# Redesigning a minibinder for a PepSY-like protein

The target is a putative PepSY-like beta-lactamase inhibitor from Christiangramia.

Target sequence: MKRFIYAGVFALSISVMSCQENNKEEETVPEAVKTAFQKKYPGENDPDWEKDDHGYWESHFKKDGEKYRADFNADGTWVETENDVKKKELPEVILNIIEKDYSEYEITEVEHVQSATKGEFFDVEFKQKGKNKDVMFKPDGTIIK

Starting binder: MPTVSPEEFLEFMRRLRARTKGQSFHFKARKYMFRFAAAKGLSAEALEAALERVRDELREELGIDEDLYEILLEVARELEEELRAAAAAQ

Predicted complex (target, then binder):
């Protein structure tokens, strides 16, 4: 649902606007960002855009039935793309590490991330006795920070 | 040395909470806290201090209980190297 979910962040870009929610928000998306998105995700024509407070633009779209978020700088430079995946979609080396070293934890979420600065990794959220922790794994099983 | 007012920091935390209501609290909190702190030149120490100043409001207004608050403190500490690097690149 593309609605005014985040409180107040883009209040200055919306004054007393009609319920045609996207017309004025779309007009503020930089052309460089739209162009970069279209080049990176050809065939994805109508992402839902959000701007954060610090000049990043976040797109929400579906690709092959999966929900993705891709983030860009205002100049169109790609920052990262992420989607939720299931535990069984983790590389076998990571599954083996989890079984060996994290067997006492419950996995509550896995995100597959492509990052311009950190490359490809999987963020695995673990829970034990109410405490949460994340571990980021490269595809080869290397843990990064 | 850069700091942030409790009022401005709490407004940021309202937005962060809205963006993390789904899942992946630690991962997303880390992302948004880095972007906020780096843009303002805040150190990890300044970020921890900001969290502590509004701790009651985080719990009472935003539903950030002890478990989530401890994650925020951990995030601030984890960001020390990245925030130092961001400041040096200035």
């Amino acid at each position: 649902m593309k609605r005014f979910i985040y409180a107040g962040v883009f209040a200055l870009s919306i004054s007393v606007m009609s319920c045609q929610e996207n017309n004025k928000e779309e007009e503020t998306v930089p052309e460089a960002v739209k162009t970069a998105f279209q080049k990176k995700y050809p065939g994805e024509n109508d992402p839902d855009w959000e701007k954060d407070d610090h000049g990043y633009w976040e797109s929400h779209f579906k690709k092959d039935g999966e929900k993705y978020r891709a983030d860009f700088n205002a100049d169109g430079t790609w920052v990262e793309t992420e989607n939720d995946v299931k535990k069984k979609e983790l590389p076998e080396v990571i599954l083996n590490i989890i079984e060996k070293d994290y067997s006492e934890y419950e996995i509550t979420e896995v995100e597959h991330v492509q990052s311009a600065t950190k490359g490809e990794f999987f963020d695995v959220e673990f829970k034990q006795k109410g405490k949460n922790k994340d571990v980021m794994f490269k595809p080869d099983g290397t843990i990064i920070k | 040395m850069p700091t942030v007012s409790p009022e401005e920091f709490l407004e940021f935390m309202r937005r962060l909470r809205a963006r993390t209501k789904g899942q992946s609290f630690h991962f997303k909190a880390r992302k948004y806290m880095f972007r906020f702190a780096a843009a303002k030149g805040l150190s990890a120490e300044a970020l921890e201090a900001a969290l502590e100043r509004v701790r009651d409001e985080l719990r009472e207004e935003l539903g950030i209980d002890e478990d989530l608050y401890e994650i925020l403190l951990e995030v601030a500490r984890e960001l020390e190297e990245e925030l130092r690097a961001a400041a040096a690149a200035q």

All structures and binding changes described here are computational predictions, not experimental observations.

## 1. What does R35L do?

Binder R35, on helix 2, forms salt bridges with target D52, E58 and D71 and rests against Y56.

Prediction: The variant underperforms the starting design, our first baseline, in silico and has no reliable pose. Leucine probably leaves that acidic patch without a partner.

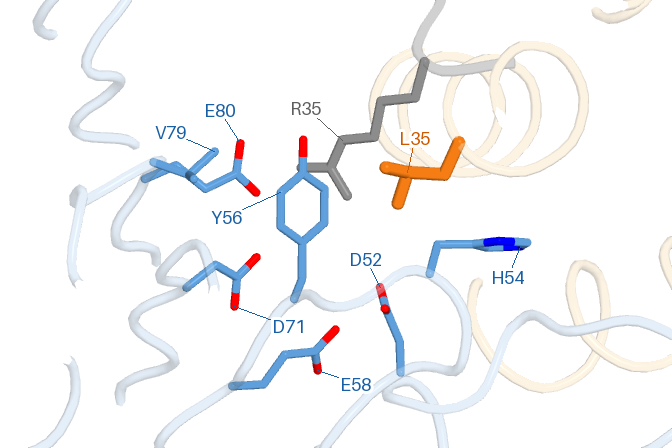
R35L near target D52, E58 and D71, with the old side chain gray, the new one orange and target residues blue. Here and below, any dashes link polar atoms that lie close in one sampled model; the description keeps to bonds found in a majority of the models.

## 2. How does R15Y/R19I/Q23Y fare?

On binder helix 1, R15 pairs with target D53, while R19 contacts target D52 and the K51 backbone. Binder loop residue Q23 grazes target E109.

Prediction: Predicted affinity is much lower, and no dependable pose emerges. Removing positive charges beside aspartates is a plausible cause, though no substitution is isolated.

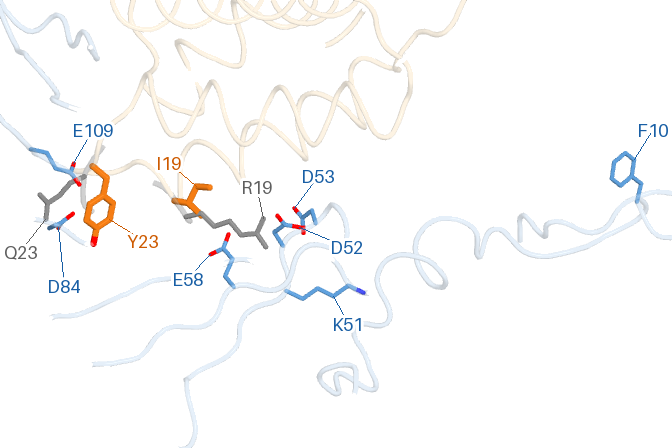
Q23Y and R19I with target K51, D52, D53 and E109.

## 3. What happens with A18S/F27L/K31L?

On binder helix 2, F27 lies against target E82, V113, F121 and D123, and K31 pairs with target D71, E80 and E82. Binder A18, on helix 1, has no lasting contact.

Prediction: The modelled interface deteriorates, leaving the binder's placement uncertain. The lost lysine charge or aromatic surface could be responsible.

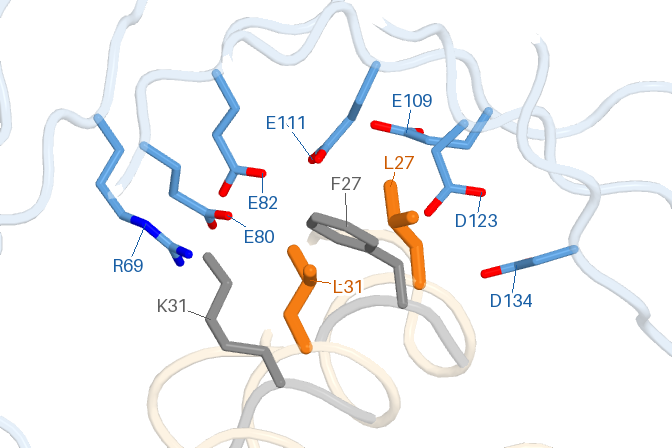
F27L and K31L near target E80, E82 and D123.

## 4. What about F36T?

Binder F36, on helix 2, leans against target H54.

Prediction: Predicted affinity is essentially unchanged. Threonine still touches H54 and adds a hydrogen bond to it, perhaps offsetting the missing ring. The substitution is not kept.

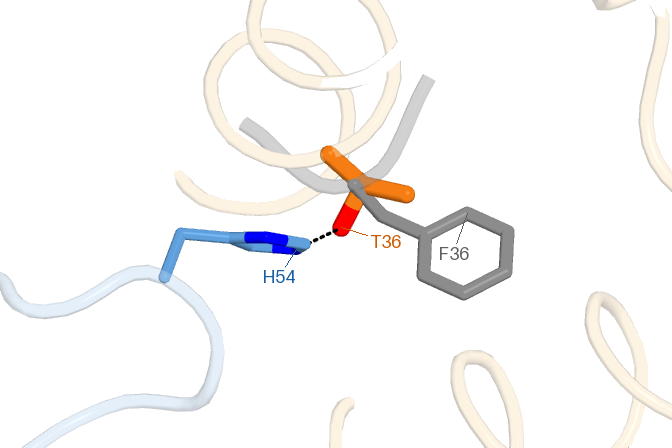
F36T beside target H54.

## 5. What does A39P/D67H/E70W do?

Binder A39, on helix 2, touches target H54. On binder helix 4, D67 brushes target G130, K131 and N132, while E70 makes no consistent contact.

Prediction: Predicted affinity decreases sharply, without a trustworthy pose. Proline may distort helix 2, although the other substitutions could contribute.

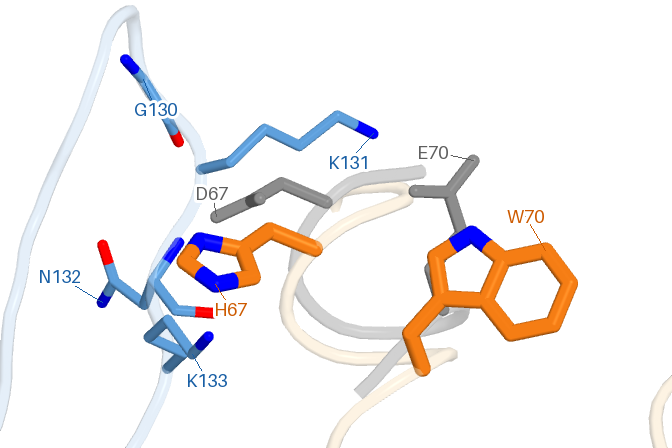
D67H and E70W overlaid on the baseline pose, near target G130 to K133.

## 6. How does S24R compare?

The backbone of binder loop residue S24 hydrogen-bonds to target E109.

Prediction: S24R underperforms in silico, and its pose is unresolved. Arginine's charge should suit the acidic surroundings, so its bulk may be the problem.

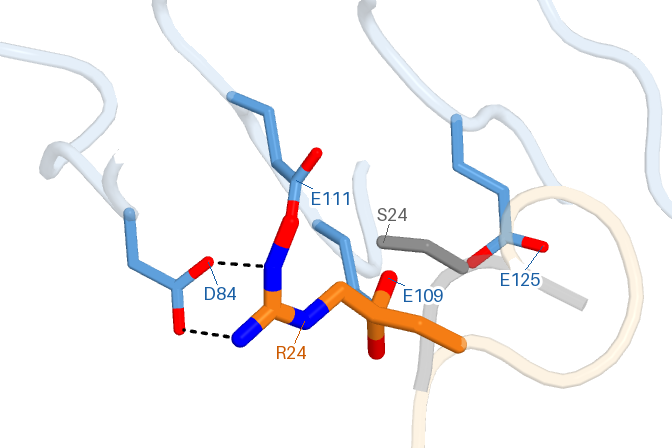
S24R among target D84, E109, E111 and E125.

## 7. What follows from E78G?

Binder E78, on helix 4, forms a salt bridge with target K145.

Prediction: The modelled interface holds about steady. Glycine gives up the contact, suggesting that this bridge contributes little. The starting design remains the baseline.

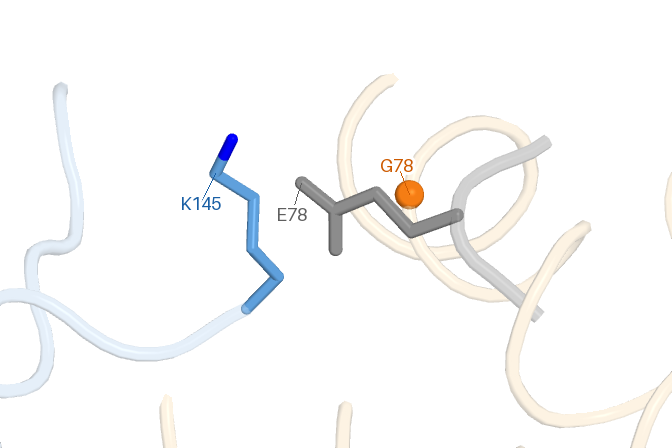
E78G beside target K145.

## 8. What happens with R17L/S24P/F27R?

Binder R17, on helix 1, has no stable target contact. Binder S24 hydrogen-bonds to target E109, and binder F27 sits where target V113 and F121 meet E82 and D123.

Prediction: Predicted affinity increases greatly, and this becomes the baseline. Binder P24 nestles against target E109, V110, E111, D123 and E125, while its neighbor F25 gains a backbone hydrogen bond to target E125. Binder R27 retains the packing on target V113 and F121 and adds salt bridges to E80, E82, E111 and D123. Binder L17 stays out of contact.

Proline may stiffen the loop in a fitting shape, while arginine offers a nonpolar stem and a charged tip to a mixed surface. This step alone cannot divide the credit.

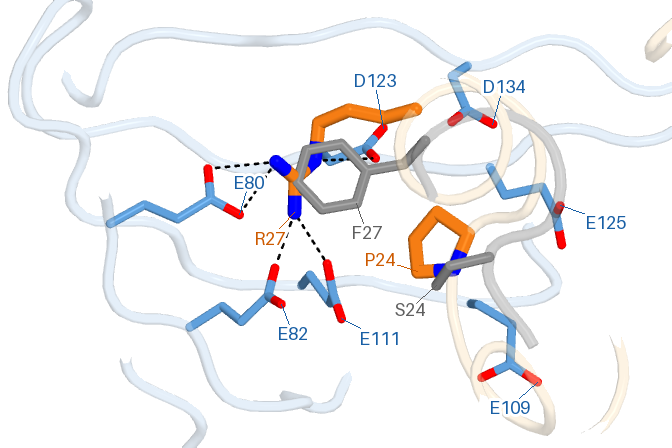
F27R and S24P with target E80, E82, E111, D123 and E125.

## 9. How does G22N/H26L/R27D fare?

Binder G22, in the loop, skims target D84 and E109. On binder helix 2, H26 contacts target D134, and R27 bridges target E80, E82, E111 and D123.

Prediction: The modelled interface deteriorates severely, with no credible pose. Repulsion between the new aspartate and those acids is a likely contributor.

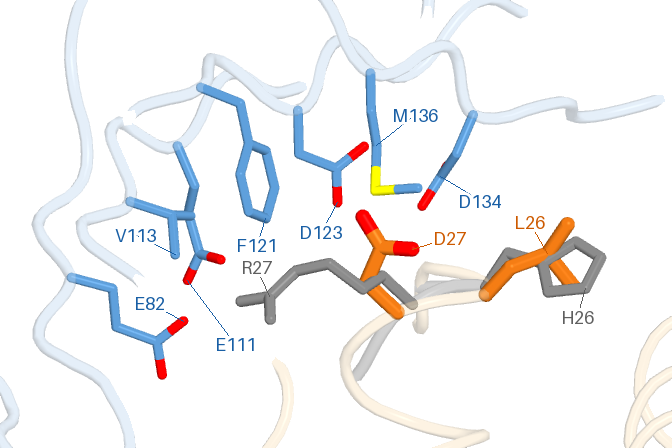
R27D and H26L overlaid on the baseline pose, near target E82, E111, D123 and D134.

## 10. What does Q23E do?

Binder Q23 rests on target E111.

Prediction: The variant roughly matches the baseline in silico and is not retained. Glutamate pairs with target K127, but binder P24 loses contact with target E109 and E111, so gains and losses may cancel.

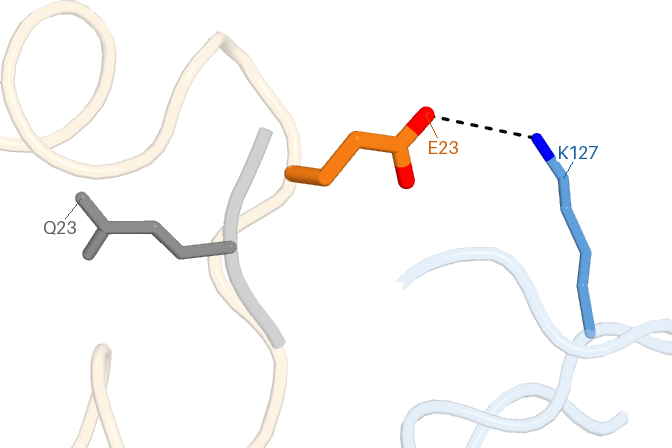
Q23E near target K127, with the old binder overlaid on the new pose.

## 11. What about Y32F/D67E/I71T?

Binder Y32, on helix 2, touches target D52 and hydrogen-bonds to E58. On binder helix 4, D67 and I71 contact target G130 and N132, respectively.

Prediction: Predicted affinity is lower. Phenylalanine only grazes target D52, glutamate shifts to target K131, and threonine loses steady contact. The missing tyrosine hydroxyl may matter, as may the lost isoleucine packing.

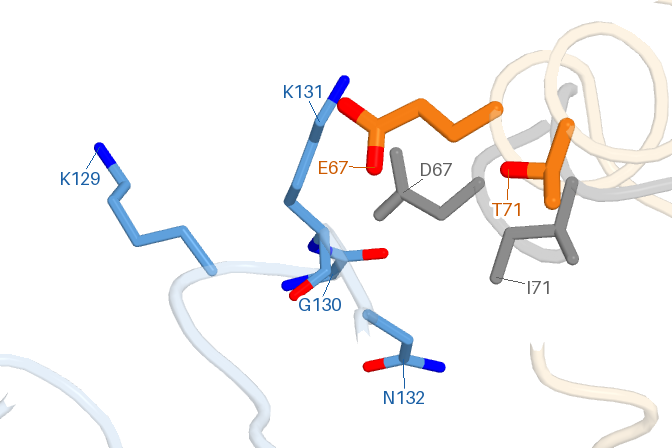
D67E and I71T beside target K129 to N132.

## 12. How does A39G compare?

Binder A39 tucks against target D53 and H54.

Prediction: A39G underperforms by a wide margin in silico and cannot be placed reliably. Glycine removes the methyl group and, like proline, favors helices less than alanine does, so both packing and helix stability may suffer.

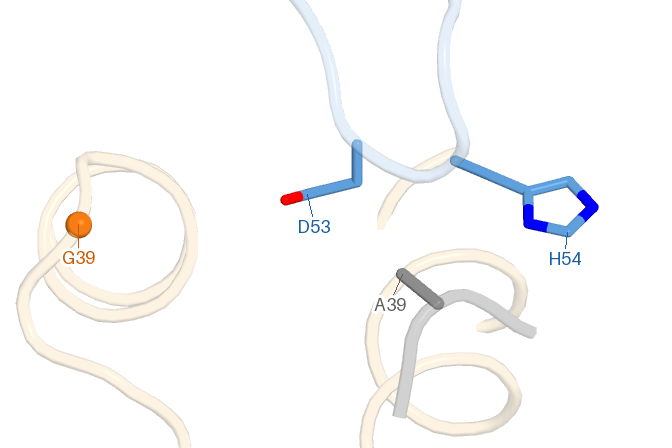
A39G overlaid on the baseline pose, beside target D53 and H54.

## 13. What follows from L68R?

Binder L68, on helix 4, has no persistent contact with the target.

Prediction: Predicted affinity is higher, and L68R joins the baseline. Arginine merely brushes target N132, so direct contacts do not explain the gain. Added positive charge near an acidic target might help.

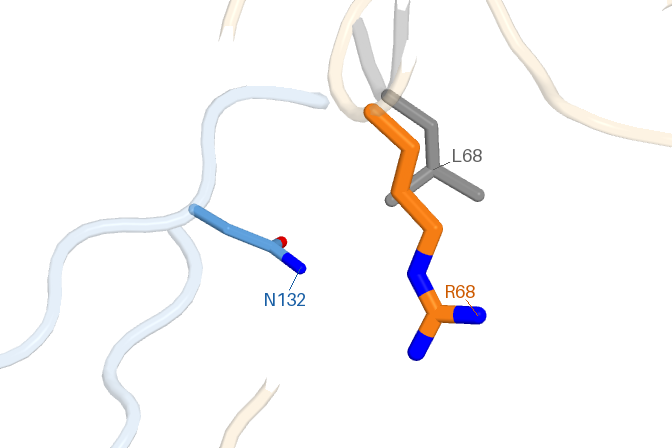
L68R near target N132.

## 14. What does Y32M/A38G/D67R do?

Binder Y32 hydrogen-bonds to target E58, and binder A38, also on helix 2, touches target H54. Binder D67 now lies along target G130 to N132, hydrogen-bonding to the N132 backbone.

Prediction: The modelled interface deteriorates markedly, and the pose shifts. Methionine and glycine hold no steady contacts, while arginine touches target K131 and N132 without the hydrogen bond. These losses probably add up.

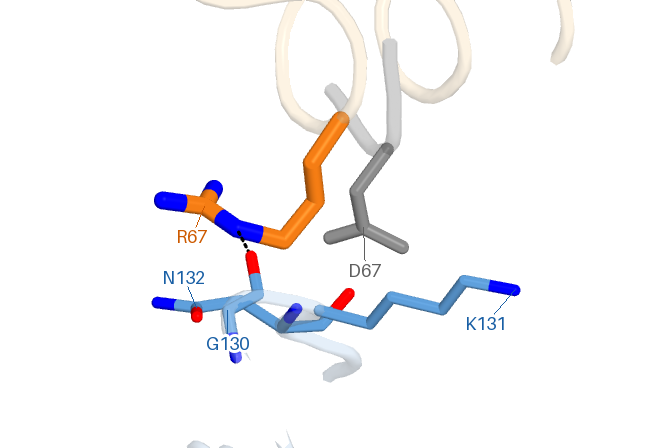
D67R alongside target G130, K131 and N132.

## 15. How does G22R/Q23S/R27L fare?

Binder G22 lies near target D84, binder Q23 touches target E111, and binder R27 pairs with the acids around target V113 and F121.

Prediction: Predicted affinity decreases steeply, even though the new arginine pairs with target D84 and serine hydrogen-bonds to target E82. Leucine preserves the packing at position 27 but cannot make salt bridges, which is the likeliest cost.

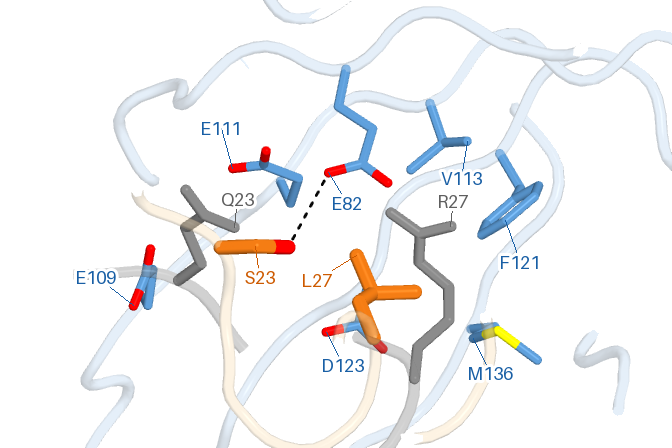
R27L and Q23S with target E82, E111, V113, F121 and D123.

## 16. What happens with R35I?

In this baseline, binder R35 pairs with target D52 and D71 and lies against D53 and Y56.

Prediction: The variant strongly underperforms in silico. Isoleucine touches target D52, H54 and Y56, but the salt bridges vanish. Together with R35L, this suggests that hydrophobic packing cannot replace charge here.

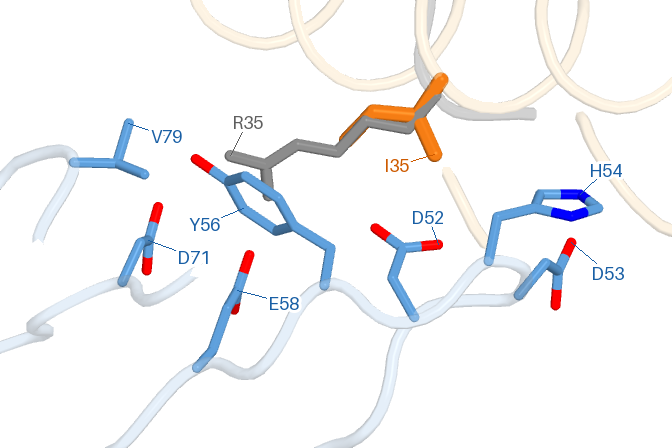
R35I among target D52, H54, Y56 and D71.

## 17. What does P24S do?

Binder P24 fits against target E109, V110, E111, D123 and E125. This substitution restores the original serine.

Prediction: Predicted affinity is far lower. Serine hydrogen-bonds to target D123, but the broad packing disappears, as does binder F25's backbone bond to target E125. The reversal shows that proline matters in its own right, probably through packing and loop shape.

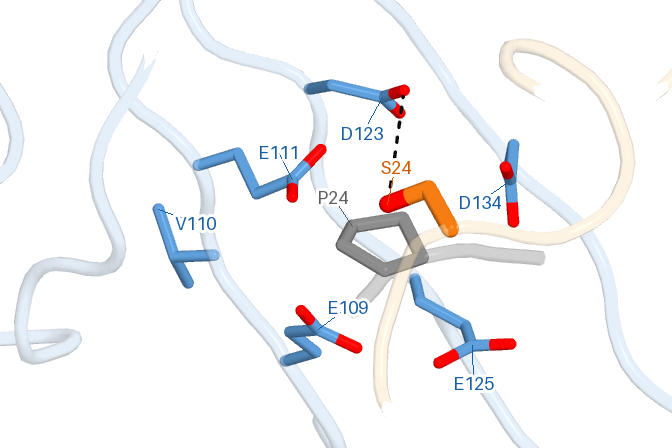
P24S with target E109, V110, E111, D123 and E125.

## What does this target want from a binder?

The best design is the baseline from step 13, R17L/S24P/F27R/L68R. It has a confidently modelled interface and far higher predicted affinity than the start.

Final binder: MPTVSPEEFLEFMRRLLARTKGQPFHRKARKYMFRFAAAKGLSAEALEAALERVRDELREELGIDEDRYEILLEVARELEEELRAAAAAQ

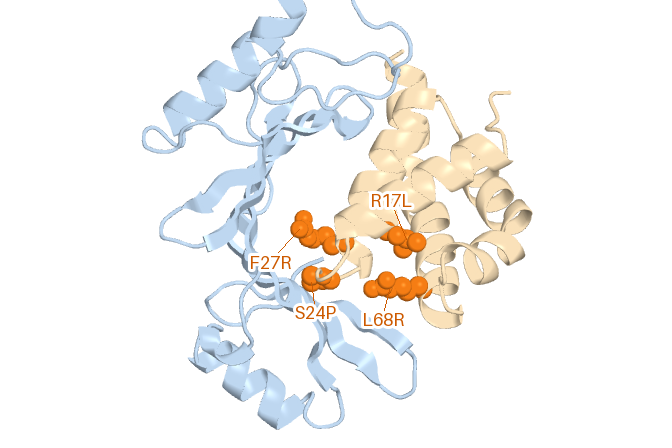
The final complex, with the target pale blue, the binder pale orange and side chains that differ from the start as orange spheres.

The predictions favor long, positive side chains on binder helix 2, facing the target's acidic strands. Binder R35 has the most direct support, pairing with target D52 and D71. Binder R27 and K31 engage the acids around target E80 and E82, though both were only changed alongside other residues, as were R15 and R19 on helix 1.

For shape, the predictions favor proline at binder position 24 and alanine at 39, against target H54. More tentatively, they favor keeping the hydrogen bonds of binder Y32 and D67. Arginine is preferred to leucine at 68 despite little contact, while Q23E, F36T and E78G are each tolerated.

They argue against aliphatic residues at binder position 35, serine or arginine at 24 and glycine at 39, and probably also against proline at 39 and aspartate or leucine at 27.